Nanobody variants against the putative oxidoreductase YtkK

Target sequence: MRHALITAGSKGLGRKVTETLLAKGYSVTVNYRQDEEAVSRLKEACPDCLDRLQFVKGDVTKKEDLLRIAEAALNRFGRIDFLINNAGPYIFERKKLADYTDDEWYGMLEGNLSAVFHLFKAVIPIMRKQQFGRIITYGFQGAAHAPGWLHRSAFGAAKVGLASLTKTIAIEEAEFGITANMVCPGDIVGDMKEASIEEARMRIGKEKTPIGRSGTGEDIARIIAFLCEENSDLVTGTVIEATGGLNVINKNQTT

Starting nanobody, numbered sequentially along the chain: QVQLQESGGGSVQAGGSLTLSCAASGYPDILAARGWFRQAPGKENEGVAAIGSILKETTYADSVKGRFTISRDNAKDTVYLRMNSLKPEDTAIYYCASILNRRLRRENVFYWGQGTQVTVSS

Modelled complex:
């Protein structure tokens, strides 16, 4: 049975990935930081999944927690086939680089780049022994091309670095049956993070995307599930943007 | 690159005790479990015990449960197998191993040590 380790997988976009992978018959280890109600709601949503589902509390900005999470995953299910790096701390305050604190800078690098590096170091040797692995990272629109992103200096720098790292791992590990790909969600906000595509199609008059509907967590989860398939091995080192045709970075920048 | 060096083997009377050590050098995989396998004369290689890297959870074969204790000193990269209440059937070559996980399966071994002889006389 294939097994997924997903960081921050108990709510939002991560929950939708967790549910999708469970529905495909996989086992899933879900990391979460502190929201026990989200954990309880996910358990209640799939009572028949509990034998294939594990929750591991931990802070992805702490290396010790990352290693403990990965070992718990390996202990519970005996393998790690899918590494879904869904956690991505974010500073919502819009401010220029000059107004960032050192802690904010290092926090963004630790949670969005170094965390993934630590998980790669821990998990890739396992995947090599298995001769199989599927690695997913998350970015933003245009990350593969190092765009400037007003007010998002630390996060943007971390994700551009992660795009390069993802592509590097894709090349280095391909000979062991391991693929690595980045997914870049567009604006998926509020209750849409856990919504179905059907729910999004039923909303009228509020959509600003060229395709005419809101993006959803299901949109992202379907891409990830496809990339994790046995026969998806030709797709590696790619960065997939899912924005509904909308420009989502620097969208208020004029003149 | 990874090397495993066993020590502490030898001869002992039935009911006695021995402690095996296994020091690792090189850069062992972070999540790899460490453990012991043994091969008795005329028998298949079997898993004995394993211990996890971070959580230090343990697995034991039924034949040794309650008599053997595996432990780990991360500062020295060394794993120990304390063997108490030894029986003649514990006589074997004991191999240290670096293993994918704590499940005692030979196909999951990354690296083997050279082996150390344990002989238990009646």
């Amino acid at each position: 049975m294939r097994h997924a380790l997903i960081t921050a997988g108990s709510k939002g976009l991560g929950r939708k990935v967790t549910e999708t992978l469970l529905a495909k018959g996989y086992s899933v280890t879900v990391n979460y930081r502190q929201d026990e109600e989200a954990v309880s709601r996910l358990k209640e949503a799939c009572p028949d999944c509990l034998d294939r589902l594990q929750f591991v509390k931990g802070d992805v900005t702490k290396k010790e927690d990352l290693l403990r999470i990965a070992e718990a995953a390996l202990n519970r299910f005996g393998r790690i086939d899918f590494l879904i790096n869904n956690a991505g701390p974010y500073i919502f305050e819009r401010k220029k680089l000059a107004d960032y604190t050192d802690d904010e800078w290092y926090g963004m690098l630790e949670g969005n780049l170094s965390a993934v590096f630590h998980l790669f170091k821990a998990v890739i040797p396992i995947m090599r022994k298995q001769q199989f692995g599927r690695i997913i990272t998350y970015g933003f629109q245009g990350a593969a091309h190092a765009p400037g992103w007003l007010h998002r200096s630390a996060f943007g720098a971390a994700k551009v670095g992660l795009a390069s790292l993802t592509k590097t791992i894709a090349i280095e590990e391909a000979e062991f049956g391991i693929t690595a790909n980045m997914v870049c969600p567009g604006d998926i906000v509020g209750d849409m993070k856990e919504a179905s595509i059907e729910e999004a199609r039923m909303r009228i008059g509020k959509e600003k995307t060229p395709i005419g509907r809101s993006g959803t967590g299901e949109d992202i989860a379907r891409i990830i599930a496809f990339l994790c398939e046995e026969n998806s091995d030709l797709v590696t080192g790619t960065v997939i943007e899912a924005t509904g045709g909308l420009n989502v970075i620097n969208k208020n920048q004029t003149t | 690159q990874v090397q495993l060096q066993e020590s502490g083997g030898g001869s002992v009377q039935a009911g006695g005790s021995l402690t095996l050590s296994c020091a690792a050098s090189g850069y062992p995989d972070i999540l790899a479990a460490r453990g012991w396998f043994r091969q008795a004369p005329g028998k298949e290689n079997e898993g004995v015990a394993a211990i996890g890297s971070i959580l230090k959870e343990t697995t034991y074969a039924d034949s040794v449960k309650g008599r053997f204790t595996i432990s780990r000193d991360n500062a020295k990269d060394t794993v120990y197998l304390r063997m108490n209440s030894l029986k003649p059937e514990d006589t074997a070559i004991y191999y240290c191993a670096s293993i994918l996980n704590r499940r005692l399966r030979r196909e999951n071994v990354f690296y083997w040590g050279q082996g150390t002889q344990v002989t238990v006389s009646s």

All structures and binding effects described here were computed, and none was measured.

1. I54N replaced an isoleucine in the binder's CDR2 that lay against L67, R68 and E71 on a target helix and hydrogen-bonded to E71 through its backbone. Predicted binding was much weaker, and the starting design remained the parent. The variant could not be placed reliably on the target, so its contacts were unknown. Asparagine offers the same backbone groups, which suggests that the loss came from the side chain: a polar amide is poorly suited to covering a leucine and the carbon stems of arginine and glutamate.

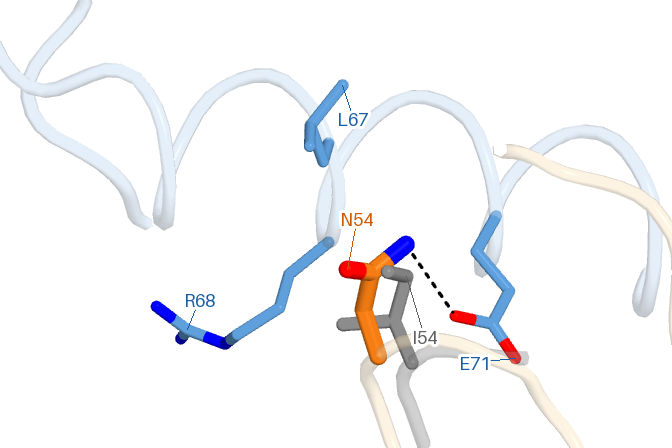
I54N near target L67, R68 and E71, with the old side chain in gray, the new one in orange and the target's residues in blue. Here and below, any dashes link polar atoms that lie close in one sampled model; only those that persist from model to model count as bonds in the text.

2. L31F changed a CDR1 leucine that reached two helical stretches of the target, touching A70 and E71 on one and A122 and I126 on the other. The variant was a far poorer predicted binder and was set aside. No trustworthy arrangement of the complex emerged. Both side chains are hydrophobic, so shape was the likely problem, with a broad, rigid ring unable to fit where the branched leucine had rested.

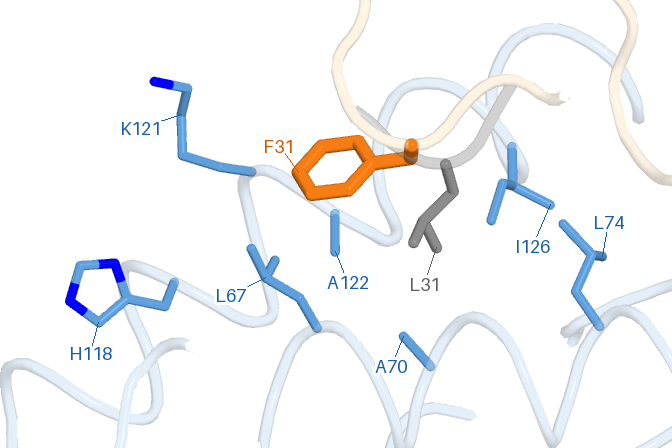
L31F among target L67, A70, L74, H118, K121, A122 and I126.

3. G52S added a side chain to a CDR2 glycine that only grazed target E71. Predicted affinity increased, and the variant became the parent. The serine sat against E71 and formed a hydrogen bond with it. A hydroxyl is a good partner for a carboxylate, and this small one probably filled unused space while strengthening the hold on a glutamate already engaged by the backbone of binder residues 53 to 55.

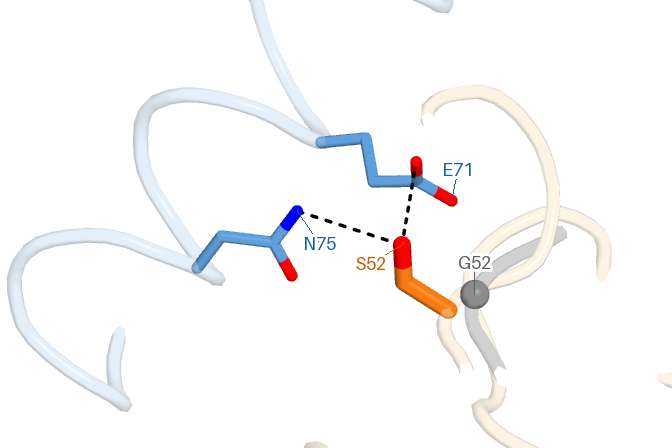
G52S beside target E71 and N75.

4. D29S replaced a CDR1 aspartate that rested on target P125. The replacement was predicted to improve binding and was carried forward alongside G52S. Serine kept the P125 contact and added a hydrogen bond to the backbone of target A122. Its hydroxyl can donate to a backbone carbonyl, which a charged aspartate cannot do. That bond, perhaps together with the removal of a charge from beside a nonpolar proline, was the likely source of the gain.

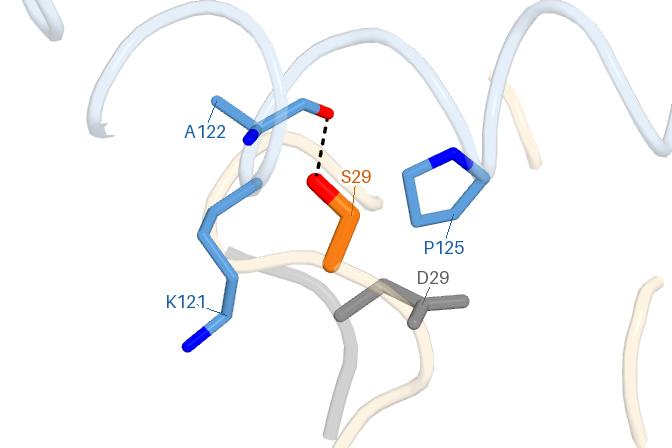
D29S with target K121, A122 and P125.

5. R103V removed a CDR3 arginine that hydrogen-bonded to the backbone of target R76 and lay against G78, where the helix gives way to a loop. Predicted binding was weaker, so the parent kept its arginine. Valine made no lasting contact with the target. Carbonyls at the end of a helix are often free to accept hydrogen bonds from a long, positive side chain, and valine presumably lacked both the reach and the donor groups to use them.

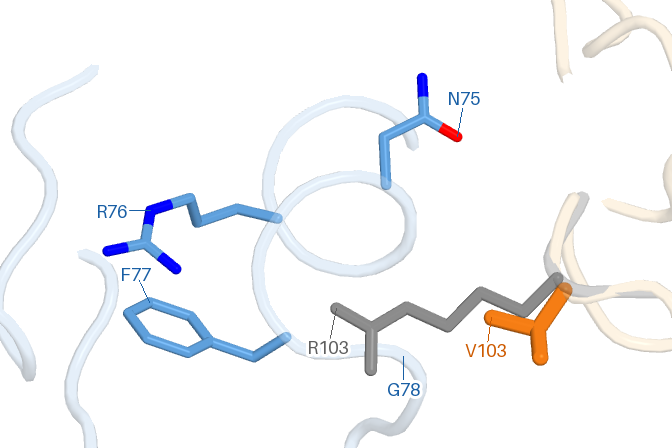
R103V near target N75, R76, F77 and G78.

6. S52Y exchanged the recently added CDR2 serine, which touched and hydrogen-bonded to target E71, for tyrosine. Predicted affinity decreased sharply, and S52 stayed. The tyrosine lay against target E71 and N75 and bonded to the N75 backbone, but the hydrogen bond to E71 was gone. Elsewhere, binder F110 gained contact with target I126 while binder R103 lost contact with target G78. Since serine had outperformed both glycine and tyrosine, the site seemed to suit a small donor close to E71, whereas a large ring may have shifted the binder's seating.

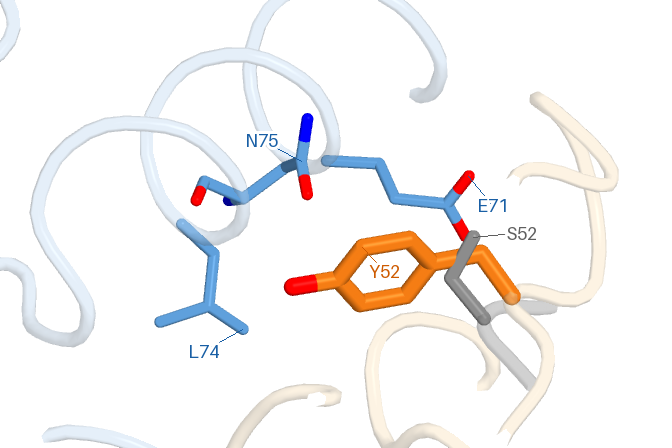
S52Y with target E71, L74 and N75.

7. N108R put arginine in place of a CDR3 asparagine that had only marginal contact with target K129. This was predicted to impair binding severely and was not retained. The new positive charge lay close to target R79. Binder E57, L100 and R103 lost their close contacts with target N75, K129 and G78, respectively, although binder F110 picked up target I126. Repulsion between the arginines plausibly disturbed the fit, which would explain how a position contributing so little could cost so much.

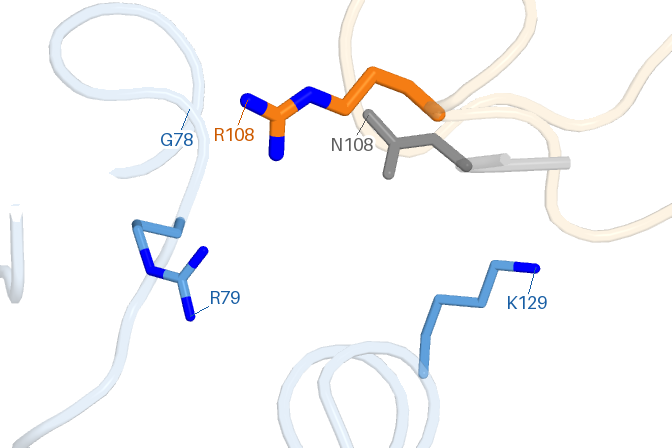
N108R near target G78, R79 and K129.

8. K56Q removed the charge from a CDR2 lysine that just brushed target E71. Predicted binding was essentially unchanged, and the parent retained K56. Glutamine was equally peripheral to E71. Although a lysine near a glutamate might suggest a salt bridge, this side chain was apparently too little engaged for its charge to matter.

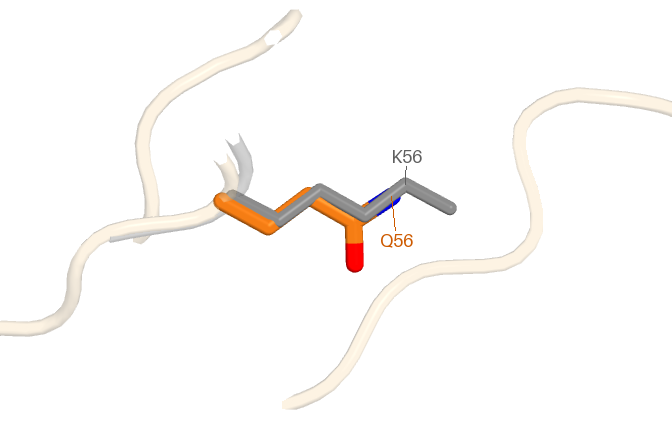
K56Q, with no target residue near enough to be drawn.

9. V109R altered a CDR3 valine whose backbone hydrogen-bonded to target K129. The variant was a much poorer predicted binder and was dropped. Its position on the target was too uncertain for contacts to be assigned. An extra positive charge near K129 could have been unfavorable, but the valine's compact, nonpolar side chain may also have helped hold the loop in a shape that presented its backbone to the lysine.

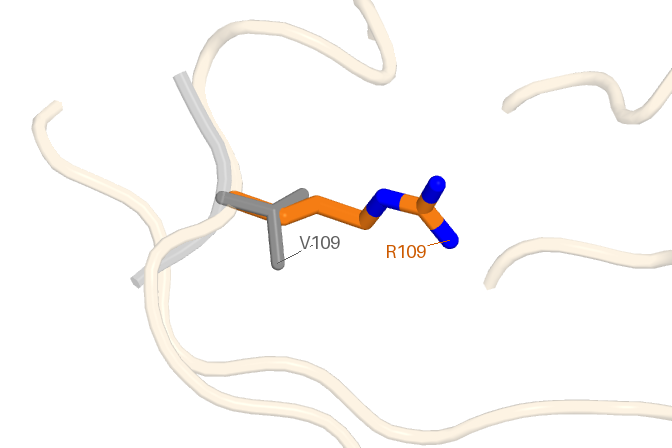
V109R laid onto the parent's pose, with no target residue near enough to be drawn.

10. V109E placed a negative charge at the same position, where the parent's valine backbone bonded to target K129. Predicted affinity decreased greatly, leaving V109 in place. Again, no dependable model of the complex was obtained. Because opposite charges had both fared badly, simple repulsion from K129 could not explain the pair. A shared loss of the valine's support for the CDR3 conformation was more plausible, though there were no contacts to confirm it.

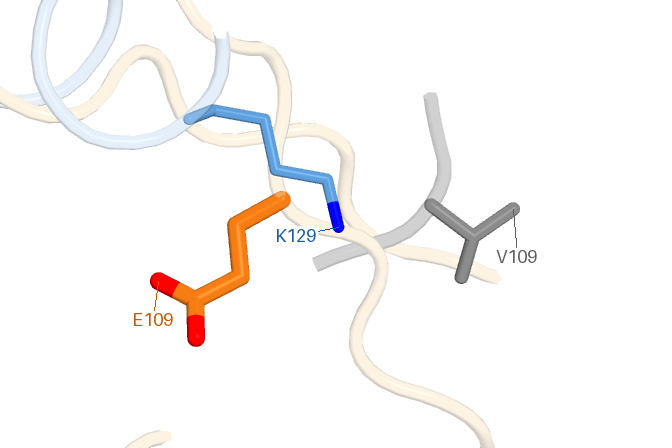
V109E laid onto the parent's pose beside target K129.

11. S29F replaced the CDR1 serine that touched target P125 and hydrogen-bonded to the backbone of target A122. Predicted binding was weaker, and the serine was kept. Phenylalanine lay against target P125 and I126 but lost the hydrogen bond, and binder L31 no longer touched I126. The ring appeared to gain its hydrophobic contact at the expense of a neighbor that had already been providing one.

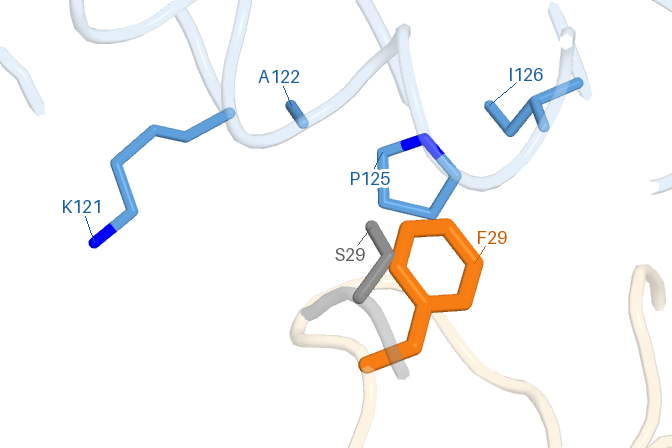
S29F with target K121, A122, P125 and I126.

12. R102I changed a CDR3 arginine that made only glancing contact with target N75. The variant was a better predicted binder and became the parent, now carrying D29S/G52S/R102I. Isoleucine settled against N75, while binder E57 lost its hydrogen bond to that residue. A compact hydrophobic side chain can cover the face of an asparagine with less loss of freedom than a long, flexible arginine, and this probably outweighed the missing bond.

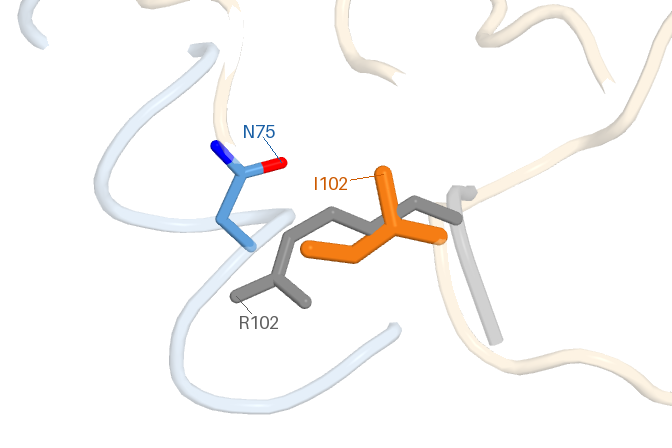
R102I beside target N75.

13. L55I swapped a CDR2 leucine for its isomer at a site that contacted target R68, E71 and A72 and bonded to E71 through the backbone. Predicted affinity stayed about level, so L55 was retained. Isoleucine preserved all of these interactions, and binder E57 regained its hydrogen bond to target N75. The site seemed tolerant of either branching pattern, and the return of the E57 bond without a clear benefit suggested that it contributed little.

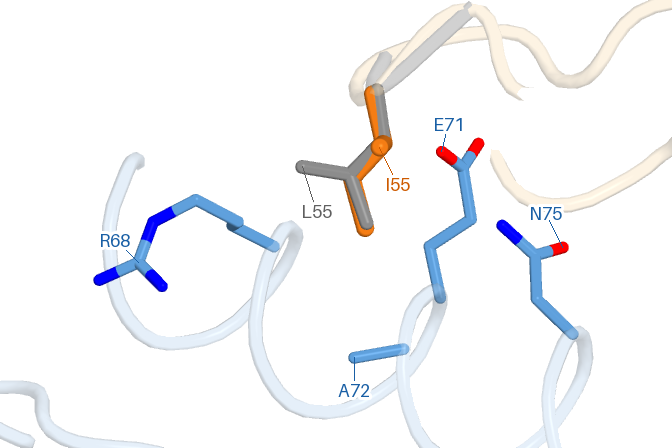
L55I along target R68, E71, A72 and N75.

14. S29Y introduced tyrosine in place of the serine that contacted target P125 and bonded to the target A122 backbone. The replacement was predicted to impair binding, and the parent was unchanged. Tyrosine kept a hydrogen bond to the A122 backbone and lay against target A122, P125 and I126, yet binder L31 again lost I126. A missing hydrogen bond therefore could not account for both aromatic results. Their common feature was the separation of L31 from I126, which pointed to crowding by the ring.

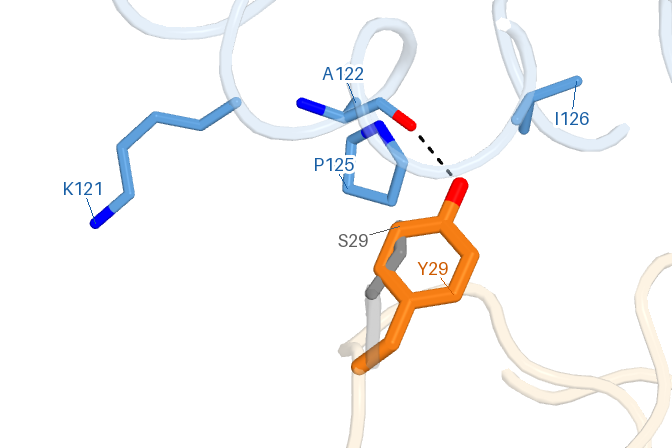
S29Y with target K121, A122, P125 and I126.

15. I102V shortened the CDR3 isoleucine that rested against target N75 by one carbon. Predicted binding was far weaker, and I102 was kept. Valine scarcely reached N75. Together with the earlier arginine, this implied that the position benefited from a snug fit against N75 and that hydrophobic character alone was insufficient. The contacts did not fully explain so large a loss from so small a change.

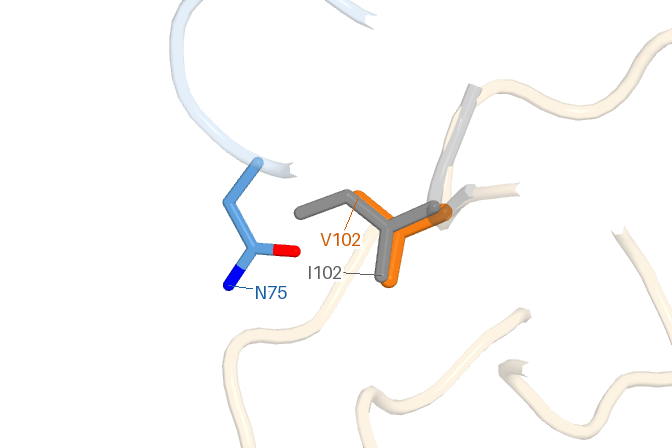
I102V beside target N75.

16. L100Y enlarged a CDR3 leucine that lay against target I126 and K129. Predicted affinity decreased steeply, and the variant was not adopted. Tyrosine kept those contacts and extended to target Q130, with which it formed a hydrogen bond. The contacts thus offered no explanation for the result. The ring may have strained the loop or fitted the helix less well than leucine, but this remained conjecture.

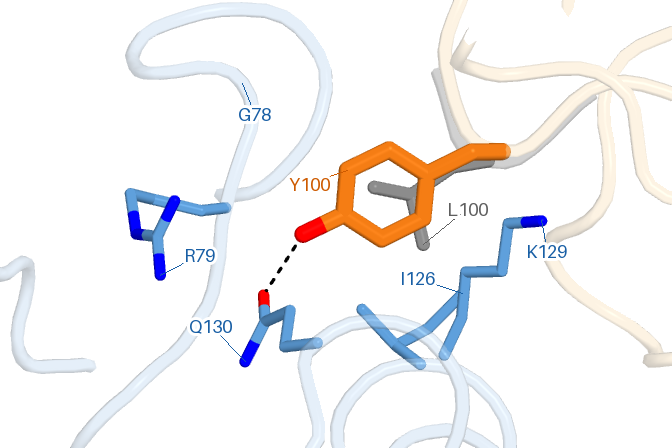
L100Y among target G78, R79, I126, K129 and Q130.

The best design overall was D29S/G52S/R102I. It was a far better predicted binder than the starting nanobody, and its interface was modelled with confidence.

Final sequence: QVQLQESGGGSVQAGGSLTLSCAASGYPSILAARGWFRQAPGKENEGVAAISSILKETTYADSVKGRFTISRDNAKDTVYLRMNSLKPEDTAIYYCASILNIRLRRENVFYWGQGTQVTVSS

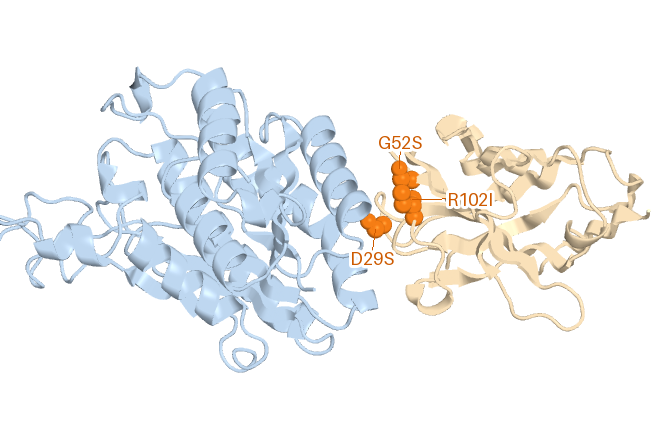
The whole final complex, with the target in pale blue, the binder in pale orange and the side chains that differ from the start as orange spheres.

The predictions favored a binder that spanned two helical stretches of YtkK, L67 to F77 and K121 to Q130, with closely fitting aliphatic side chains. Binder L31 bridged the two, I54 and L55 covered the surface around target L67, R68 and A72, L100 lay on target I126 and K129, and I102 rested on target N75. Position 55 accepted isoleucine as well as leucine, whereas position 102 did best with the full length of isoleucine.

The favored polar interactions centered on target E71 and on the target backbone. Binder S52 bonded to E71, and in the final design also to N75, while the backbone of binder residues 53 to 55 held E71 as well. Binder S29, N101 and R103 bonded to the backbone of target A122, G78 and R76, respectively, and the backbone of binder V109 engaged target K129. Small hydroxyl side chains suited positions 29 and 52, and a long donor suited 103, while position 56 was indifferent between lysine and glutamine.

The predictions argued against the aromatic rings tried at binder positions 29, 31, 52 and 100, even where they added contacts. They also disfavored a polar amide at 54, valine at 102 or 103, either charge at 109, and a positive charge at 108 close to target R79.